The binder covered a mostly helical face of its target, a DUF2513 domain-containing protein from Hyphomicrobiales, where a hydrophobic patch lay among polar and charged side chains.

Target sequence: MKRDMELIREILLAVQARTDLTPKPLQLEGHDQVVVGRHVEMLSGAGLIDGPPQKRINAPYALVFIKDLSWEGHDFLAALENKGVWNQMKQSFSAAELAGLPLSIVKDIGLGLLKEWAKSKVGLIAGVPSAT

Starting minibinder, 67 residues: DEEDLEEIRELLEELNPEELRRAMRAFVKFRRIVMKNFGPGSPEAIRFLRKLFRKYLLEMRRRREQQ

Structure prediction before any mutation:
């Protein structure tokens, strides 16, 4: 099943919006729950979501109970919500390419770009060049 | 740093021709986005590029070992 970066963003937003840390599954209106479950499974495996260990069940995907975003999960969502970072990622990789890359690599790219974006903002304020 | 380069060389030697072509295509894309955003040739950009490529090669190995 191909990964969908737009769905990943929606999942991370939905988890972030929770006010209750009780571990529970995620359902998203307008999305196939098998697809959502497979994406949650990948996000948990990449360390972006905190929760109890995955349980093996009689279903097309592992049932993942989600407690919260991990620290990296929060930072990765911040990268996806940063229009400069997200636009750079979409300009550099097609949707198919982003779906095919290991999620840990997509994570590192996003976090790396966010860090460089932040340095650029500080450099502009402080007069320090962001590149040379 | 030097450990990353040595590991990358070893990982590349494990690849068949199709895997090598995929790895090189990925490298080009990683280089493009890194150099566009980090400033060309900076030590920081080079380190980040190595990190991305090393992870990609390790994932290729992991997938092979699962078969």
């Amino acid at each position: 099943m191909k990964r969908d970066m737009e769905l990943i963003r929606e999942i991370l937003l939905a988890v972030q919006a929770r006010t209750d840390l009780t571990p529970k599954p995620l359902q998203l209106e307008g999305h196939d729950q098998v697809v959502v479950g497979r994406h949650v499974e990948m996000l948990s495996g990449a360390g972006l979501i905190d929760g109890p260990p995955q349980k093996r069940i009689n279903a097309p995907y592992a049932l993942v109970f989600i407690k919260d975003l991990s620290w990296e999960g929060h930072d990765f969502l911040a990268a996806l919500e940063n229009k400069g970072v997200w636009n750079q990622m979409k300009q550099s990789f097609s949707a198919a390419e982003l779906a095919g890359l290991p999620l840990s690599i997509v994570k590192d790219i996003g976090l790396g770009l966010l860090k460089e974006w932040a340095k650029s903002k500080v450099g502009l304020i402080a007069g320090v060049p962001s590149a040379t | 740093d030097e450990e990353d380069l040595e590991e990358i060389r070893e990982l590349l030697e494990e690849l068949n021709p199709e895997e090598l072509r995929r790895a090189m295509r990925a490298f080009v894309k990683f280089r493009r986005i890194v150099m566009k955003n980090f400033g060309p040739g900076s030590p920081e950009a080079i380190r980040f590029l190595r990190k991305l490529f090393r992870k990609y090669l390790l994932e290729m190995r992991r997938r092979r070992e699962q078969q």

Target residues F93, L101, I105, I109 and L113 formed the patch, with E97, D108 and E116 around it. The binder met this surface with helices 2 and 3. All structures and outcomes here were model predictions, and experiments might show otherwise.

## Round 1: K51S, K55P, Y56E, E59D

On binder helix 3, K51 grazed target D108, K55 touched I105 and formed a salt bridge with D108, Y56 covered L101, P102 and I105, and E59 met P102. Looked at the four swaps together. Predicted call: binding greatly reduced, so the starting design remained the current lead. The variant could not be placed reliably. Proline probably disrupted the helix, and glutamate seemed ill suited to the tyrosine's hydrophobic site.

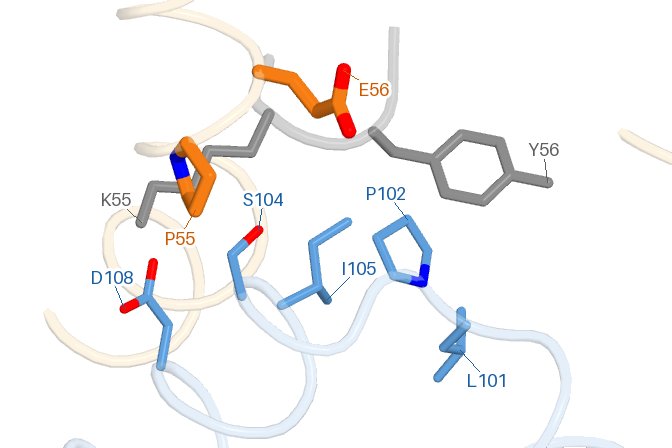
Y56E and K55P laid onto the earlier pose, with old side chains gray, new ones orange, and target L101, P102, S104, I105 and D108 blue. Here and below, any dashes link polar atoms that lie close in one sampled model; the description keeps to bonds found in a majority of the models.

## Round 2: A26M, I33L

On helix 2, A26 had no stable target contact, while I33 rested against target S92, F93 and L113. Assessed for binding, the variant was predicted to hold much more strongly and became the current lead. M26 reached target F93, E97 and L101, and L33 kept the isoleucine's partners. Extra hydrophobic coverage by methionine was a plausible reason, though neither swap was tested alone.

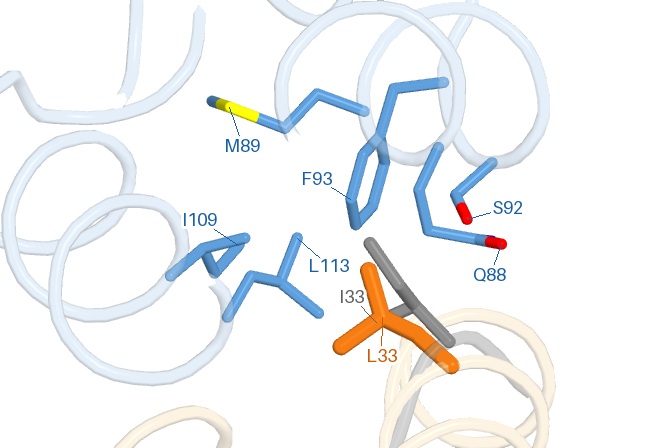
I33L with target Q88, M89, S92, F93, I109 and L113.

## Round 3: E44R, I46K

On helix 3, E44 paired with target K115 and K119 but sat near the like-charged E116, and I46 had no lasting contact. Introduced into this binder, the swaps were about neutral for predicted binding and were not kept. R44 bridged to E116 but lay near K119, apparently trading one repulsion for another. K46 found no partner.

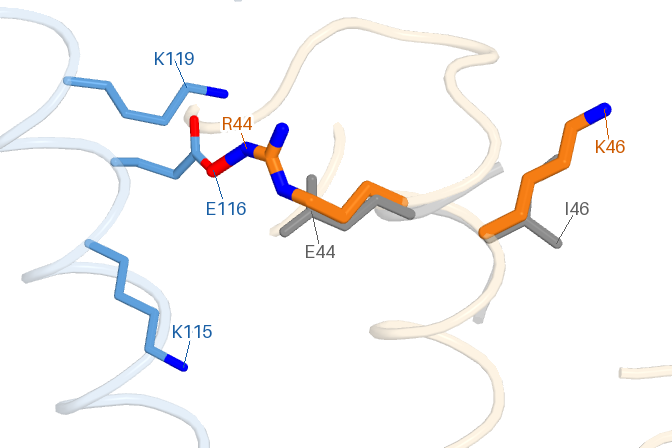
E44R and I46K with target K115, E116 and K119.

## Round 4: F38Y, F48Y, K55R, Y56N

F38 on helix 2 lay against target G112 and E116. On helix 3, F48 met target D108, K55 engaged I105 and D108, and Y56 covered L101 and I105. The predicted call for this set was much weaker binding, and the current lead stood. No dependable pose emerged. Losing the ring at 56 or burying new hydroxyls at 38 and 48 could have contributed.

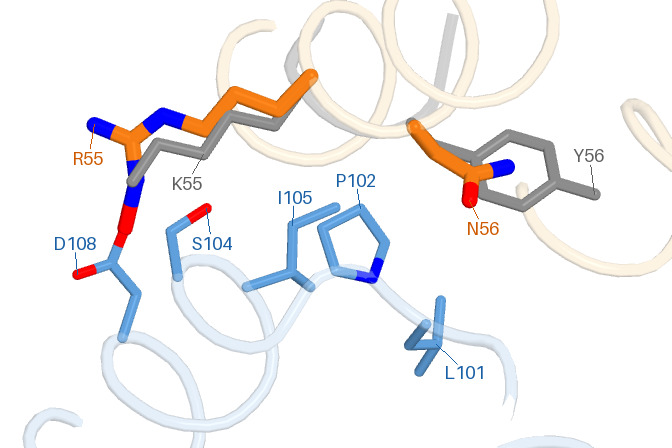
K55R and Y56N with target L101, P102, S104, I105 and D108.

## Round 5: L20R, E44R

L20 on helix 2 made no consistent target contact, and E44 still faced target K115, E116 and K119. This variant was computed to bind more strongly than the current lead and replaced it. R44 again bridged to E116, while R20 stayed off the target. The difference from round 3 pointed to a benefit from L20R or a cost from I46K, which direct contacts did not explain.

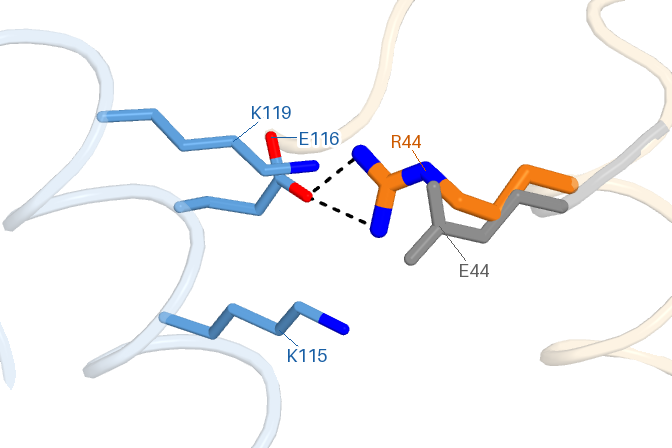
E44R with target K115, E116 and K119.

## Round 6: K29F, R63N

K29 on helix 2 lay along target F93 and formed a salt bridge with E97. R63 on helix 3 hydrogen-bonded to the backbone of target G100. The swaps were a large setback for modelled binding and were dropped. F29 touched the same residues but could not pair with the acid, and N63 lost the hydrogen bond. Either polar loss might have mattered.

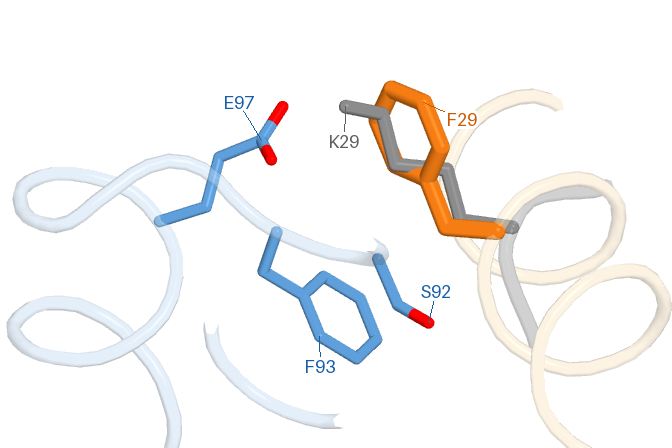
K29F with target S92, F93 and E97.

## Round 7: F38S, K51R

Binder F38 covered target G112 and E116, and K51 now had a salt bridge to D108. Looked at both swaps together. Predicted call: binding sharply reduced, current lead unchanged. S38 only brushed E116, R51 only brushed D108, and binder R44 lost its bridge. Glycine leaves room on a helix surface for a large ring, and serine was probably too small to fill it.

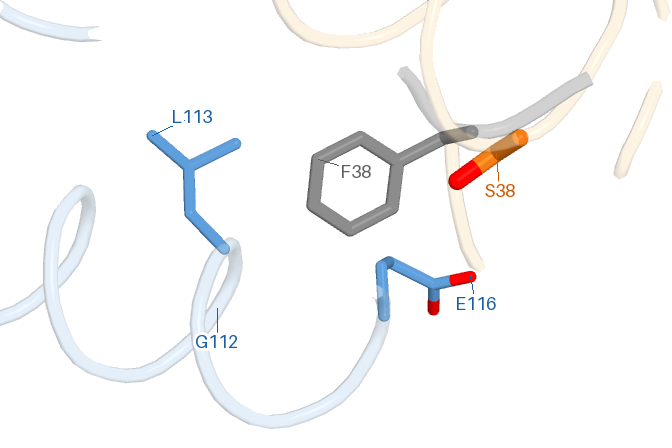
F38S with target G112, L113 and E116.

## Round 8: K29A, K36M

On helix 2, K29 engaged target F93 and E97, and K36 leaned on Q88. The variant was predicted to bind less strongly than the current lead and was set aside. A29 still touched F93 but no longer reached E97, and M36 hardly met Q88. As in round 6, the missing salt bridge was a plausible cost.

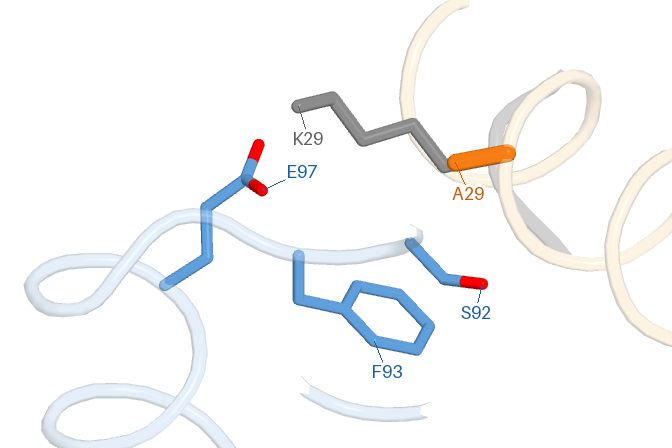
K29A with target S92, F93 and E97.

## Round 9: K55E, R63N

Binder K55 touched target I105 and paired with D108, while R63 bonded to the G100 backbone. In this binder, the pair was a setback for predicted binding and was not carried forward. E55 kept I105 but put a negative charge beside D108, and N63 again had no partner. Turning attraction into repulsion likely hurt, although that swap was not isolated.

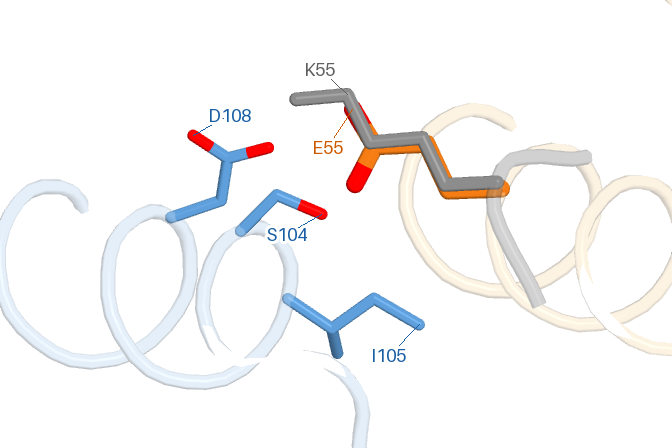
K55E with target S104, I105 and D108.

## Round 10: K29Q, F48Y

Binder K29 contacted target F93 and E97, and F48 rested against D108. The computed call was a steep fall in binding, so the current lead stayed. Q29 retained only F93. Y48 hydrogen-bonded to the D108 backbone, while binder K51 lost its bridge to that residue. The new bond apparently did not offset the lost charge pairing, or the hydroxyl carried a cost of its own.

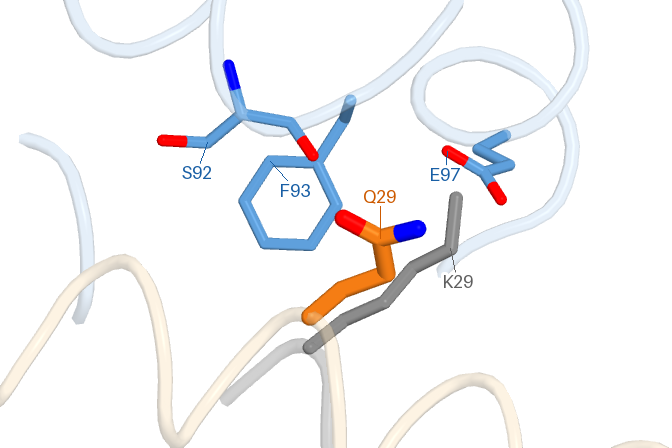
K29Q with target S92, F93 and E97.

## Round 11: D1S, L15M, R22H, P40E

Binder D1, L15 and P40 sat in loops and R22 in helix 2, none in sustained contact with the target. On assessment, the variant was predicted to bind more strongly and became the current lead. The new residues also stayed clear of the target. Elsewhere, binder F30 regained target L101, and L33 and N37 added contacts with Q88, while K36, F48 and K51 lost interactions. An indirect effect on the fold was possible, but the contacts gave no clear explanation.

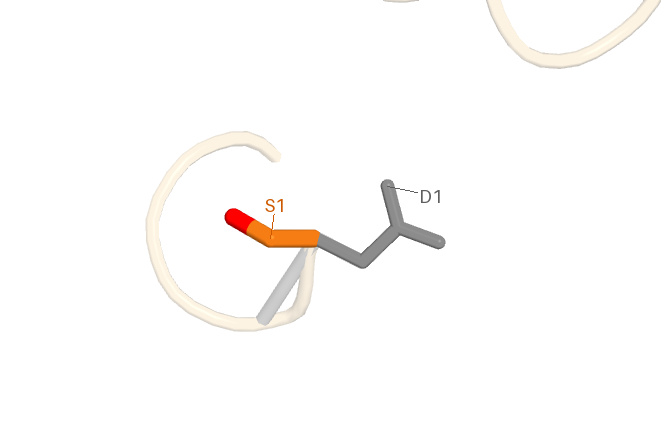
D1S, with no target residue near enough to draw.

## Round 12: F30L, L33I, K36Q, Y56H

Binder F30 sat among target F93, L101, I105 and I109, and L33 met Q88, S92, F93 and L113. Binder K36 skimmed Q88 and Q91, and Y56 covered L101, P102 and I105. Together the swaps were a major setback for predicted binding and were discarded. L30 only grazed F93 and I109, I33 lost Q88, Q36 brushed S92, and H56 kept just I105. Thinner coverage of the hydrophobic patch was the likely cause.

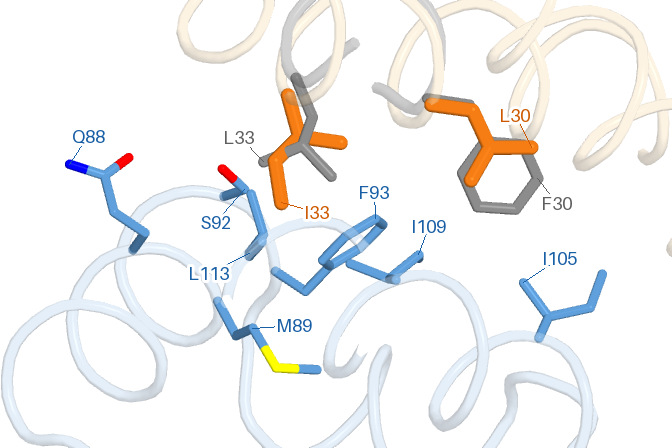
L33I and F30L with target Q88, M89, S92, F93, I105, I109 and L113.

## Round 13: M26I, R63V

Binder M26 touched target F93 and L101. R63 bonded to target G100 and met P102, but lay near the positive R3. Looked at the double swap. Predicted call: binding essentially unchanged, current lead retained. I26 kept only L101, and V63 had no stable contact. This suggested that the G100 bond was dispensable, perhaps because repulsion from R3 disappeared with it.

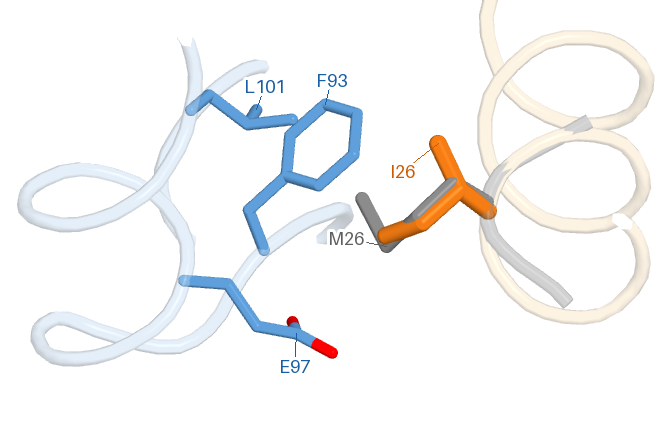
M26I with target F93, E97 and L101.

## Round 14: F38L, L52F

Binder F38 lay over target G112 and E116, and L52 on helix 3 met I105 and I109. The variant was modelled as binding far less strongly than the current lead and was dropped. L38 lost G112, while F52 touched D108 and I109 but left I105. Leucine may have been too short at one site and phenylalanine too bulky at the other.

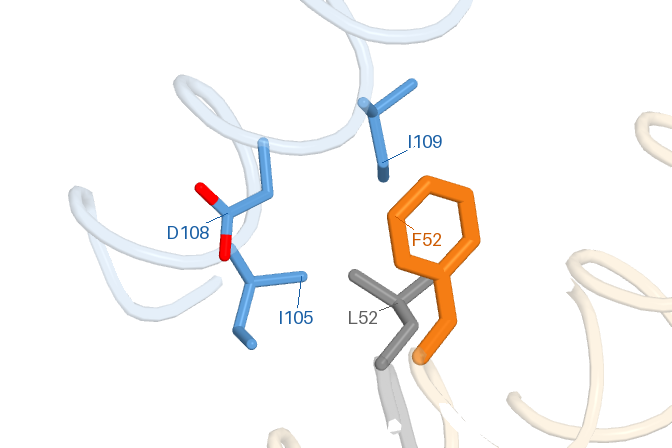
L52F with target I105, D108 and I109.

## Round 15: F38L, F48L

Binder F38 and F48 both touched target G112, with F38 also reaching E116. Introducing the leucines was a large setback for computed binding, and the current lead held. L38 again kept only E116, and L48 made glancing contact with D108 and G112. Hydrophobic character alone seemed insufficient where broad rings had covered the glycine.

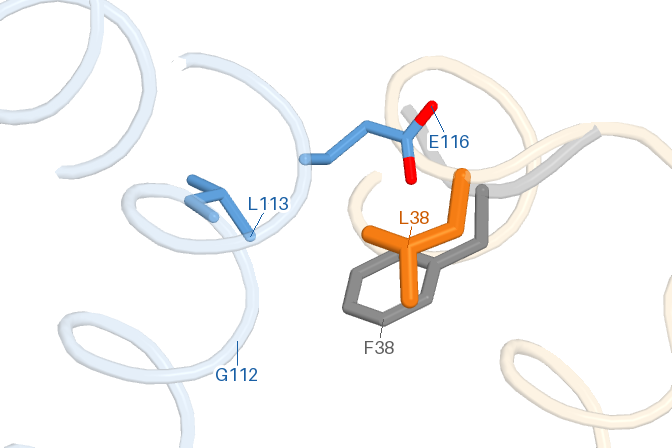
F38L with target G112, L113 and E116.

## Round 16: L33F, Y56M, E59L, R63H

Binder L33 met target Q88, S92, F93 and L113, and Y56 covered L101, P102 and I105. Binder E59 and R63 both touched P102 and hydrogen-bonded to S104 and G100, respectively. The predicted call was greatly reduced binding, and none of the swaps was kept. F33 exchanged Q88 for I109, M56 merely grazed I105, L59 met P102 and I105 without the hydrogen bond, and H63 lost contact. Binder M26 and F30 also lost partners, so crowding by F33 may have compounded the loss of the tyrosine.

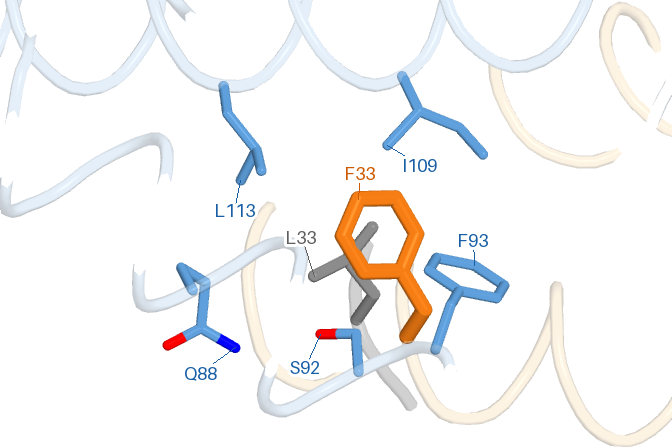
L33F with target Q88, S92, F93, I109 and L113.

## The final design and what the target favored

The best design came from round 11 and was predicted to bind far better than the start. It carried D1S, L15M, L20R, R22H, A26M, I33L, P40E and E44R.

Final sequence: SEEDLEEIRELLEEMNPEERRHAMRMFVKFRRLVMKNFGEGSPRAIRFLRKLFRKYLLEMRRRREQQ

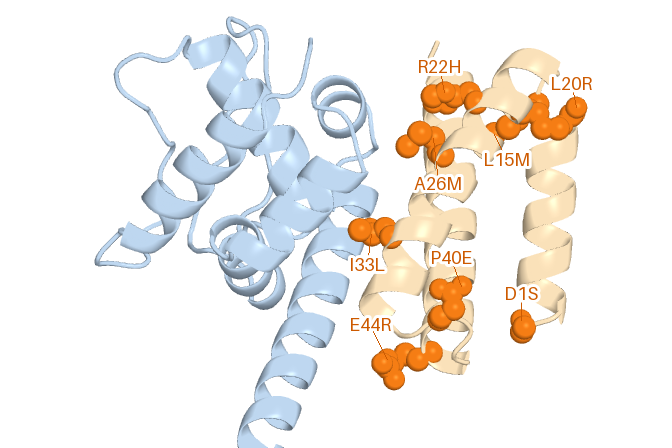
The final complex, with the target pale blue, the binder pale orange, and side chains that differ from the start as orange spheres.

Because swaps always came in groups, preferences at single positions remained inferences. The predictions favored broad coverage of the target's hydrophobic patch by binder F30, L33, L52 and Y56, with methionine or possibly isoleucine at 26. They also favored phenylalanines at binder 38 and 48, over target G112. At the rim, they preferred lysines at 29 and 55, paired with target E97 and D108. Binder position 44 accepted either charge, and the arginine at 63 appeared replaceable.

The changes to avoid, by these predictions, were shrinking the binder's aromatics at 30, 38, 48 or 56, enlarging the leucines at 33 or 52, removing the positive charge at 29, and placing an acid or a proline at 55.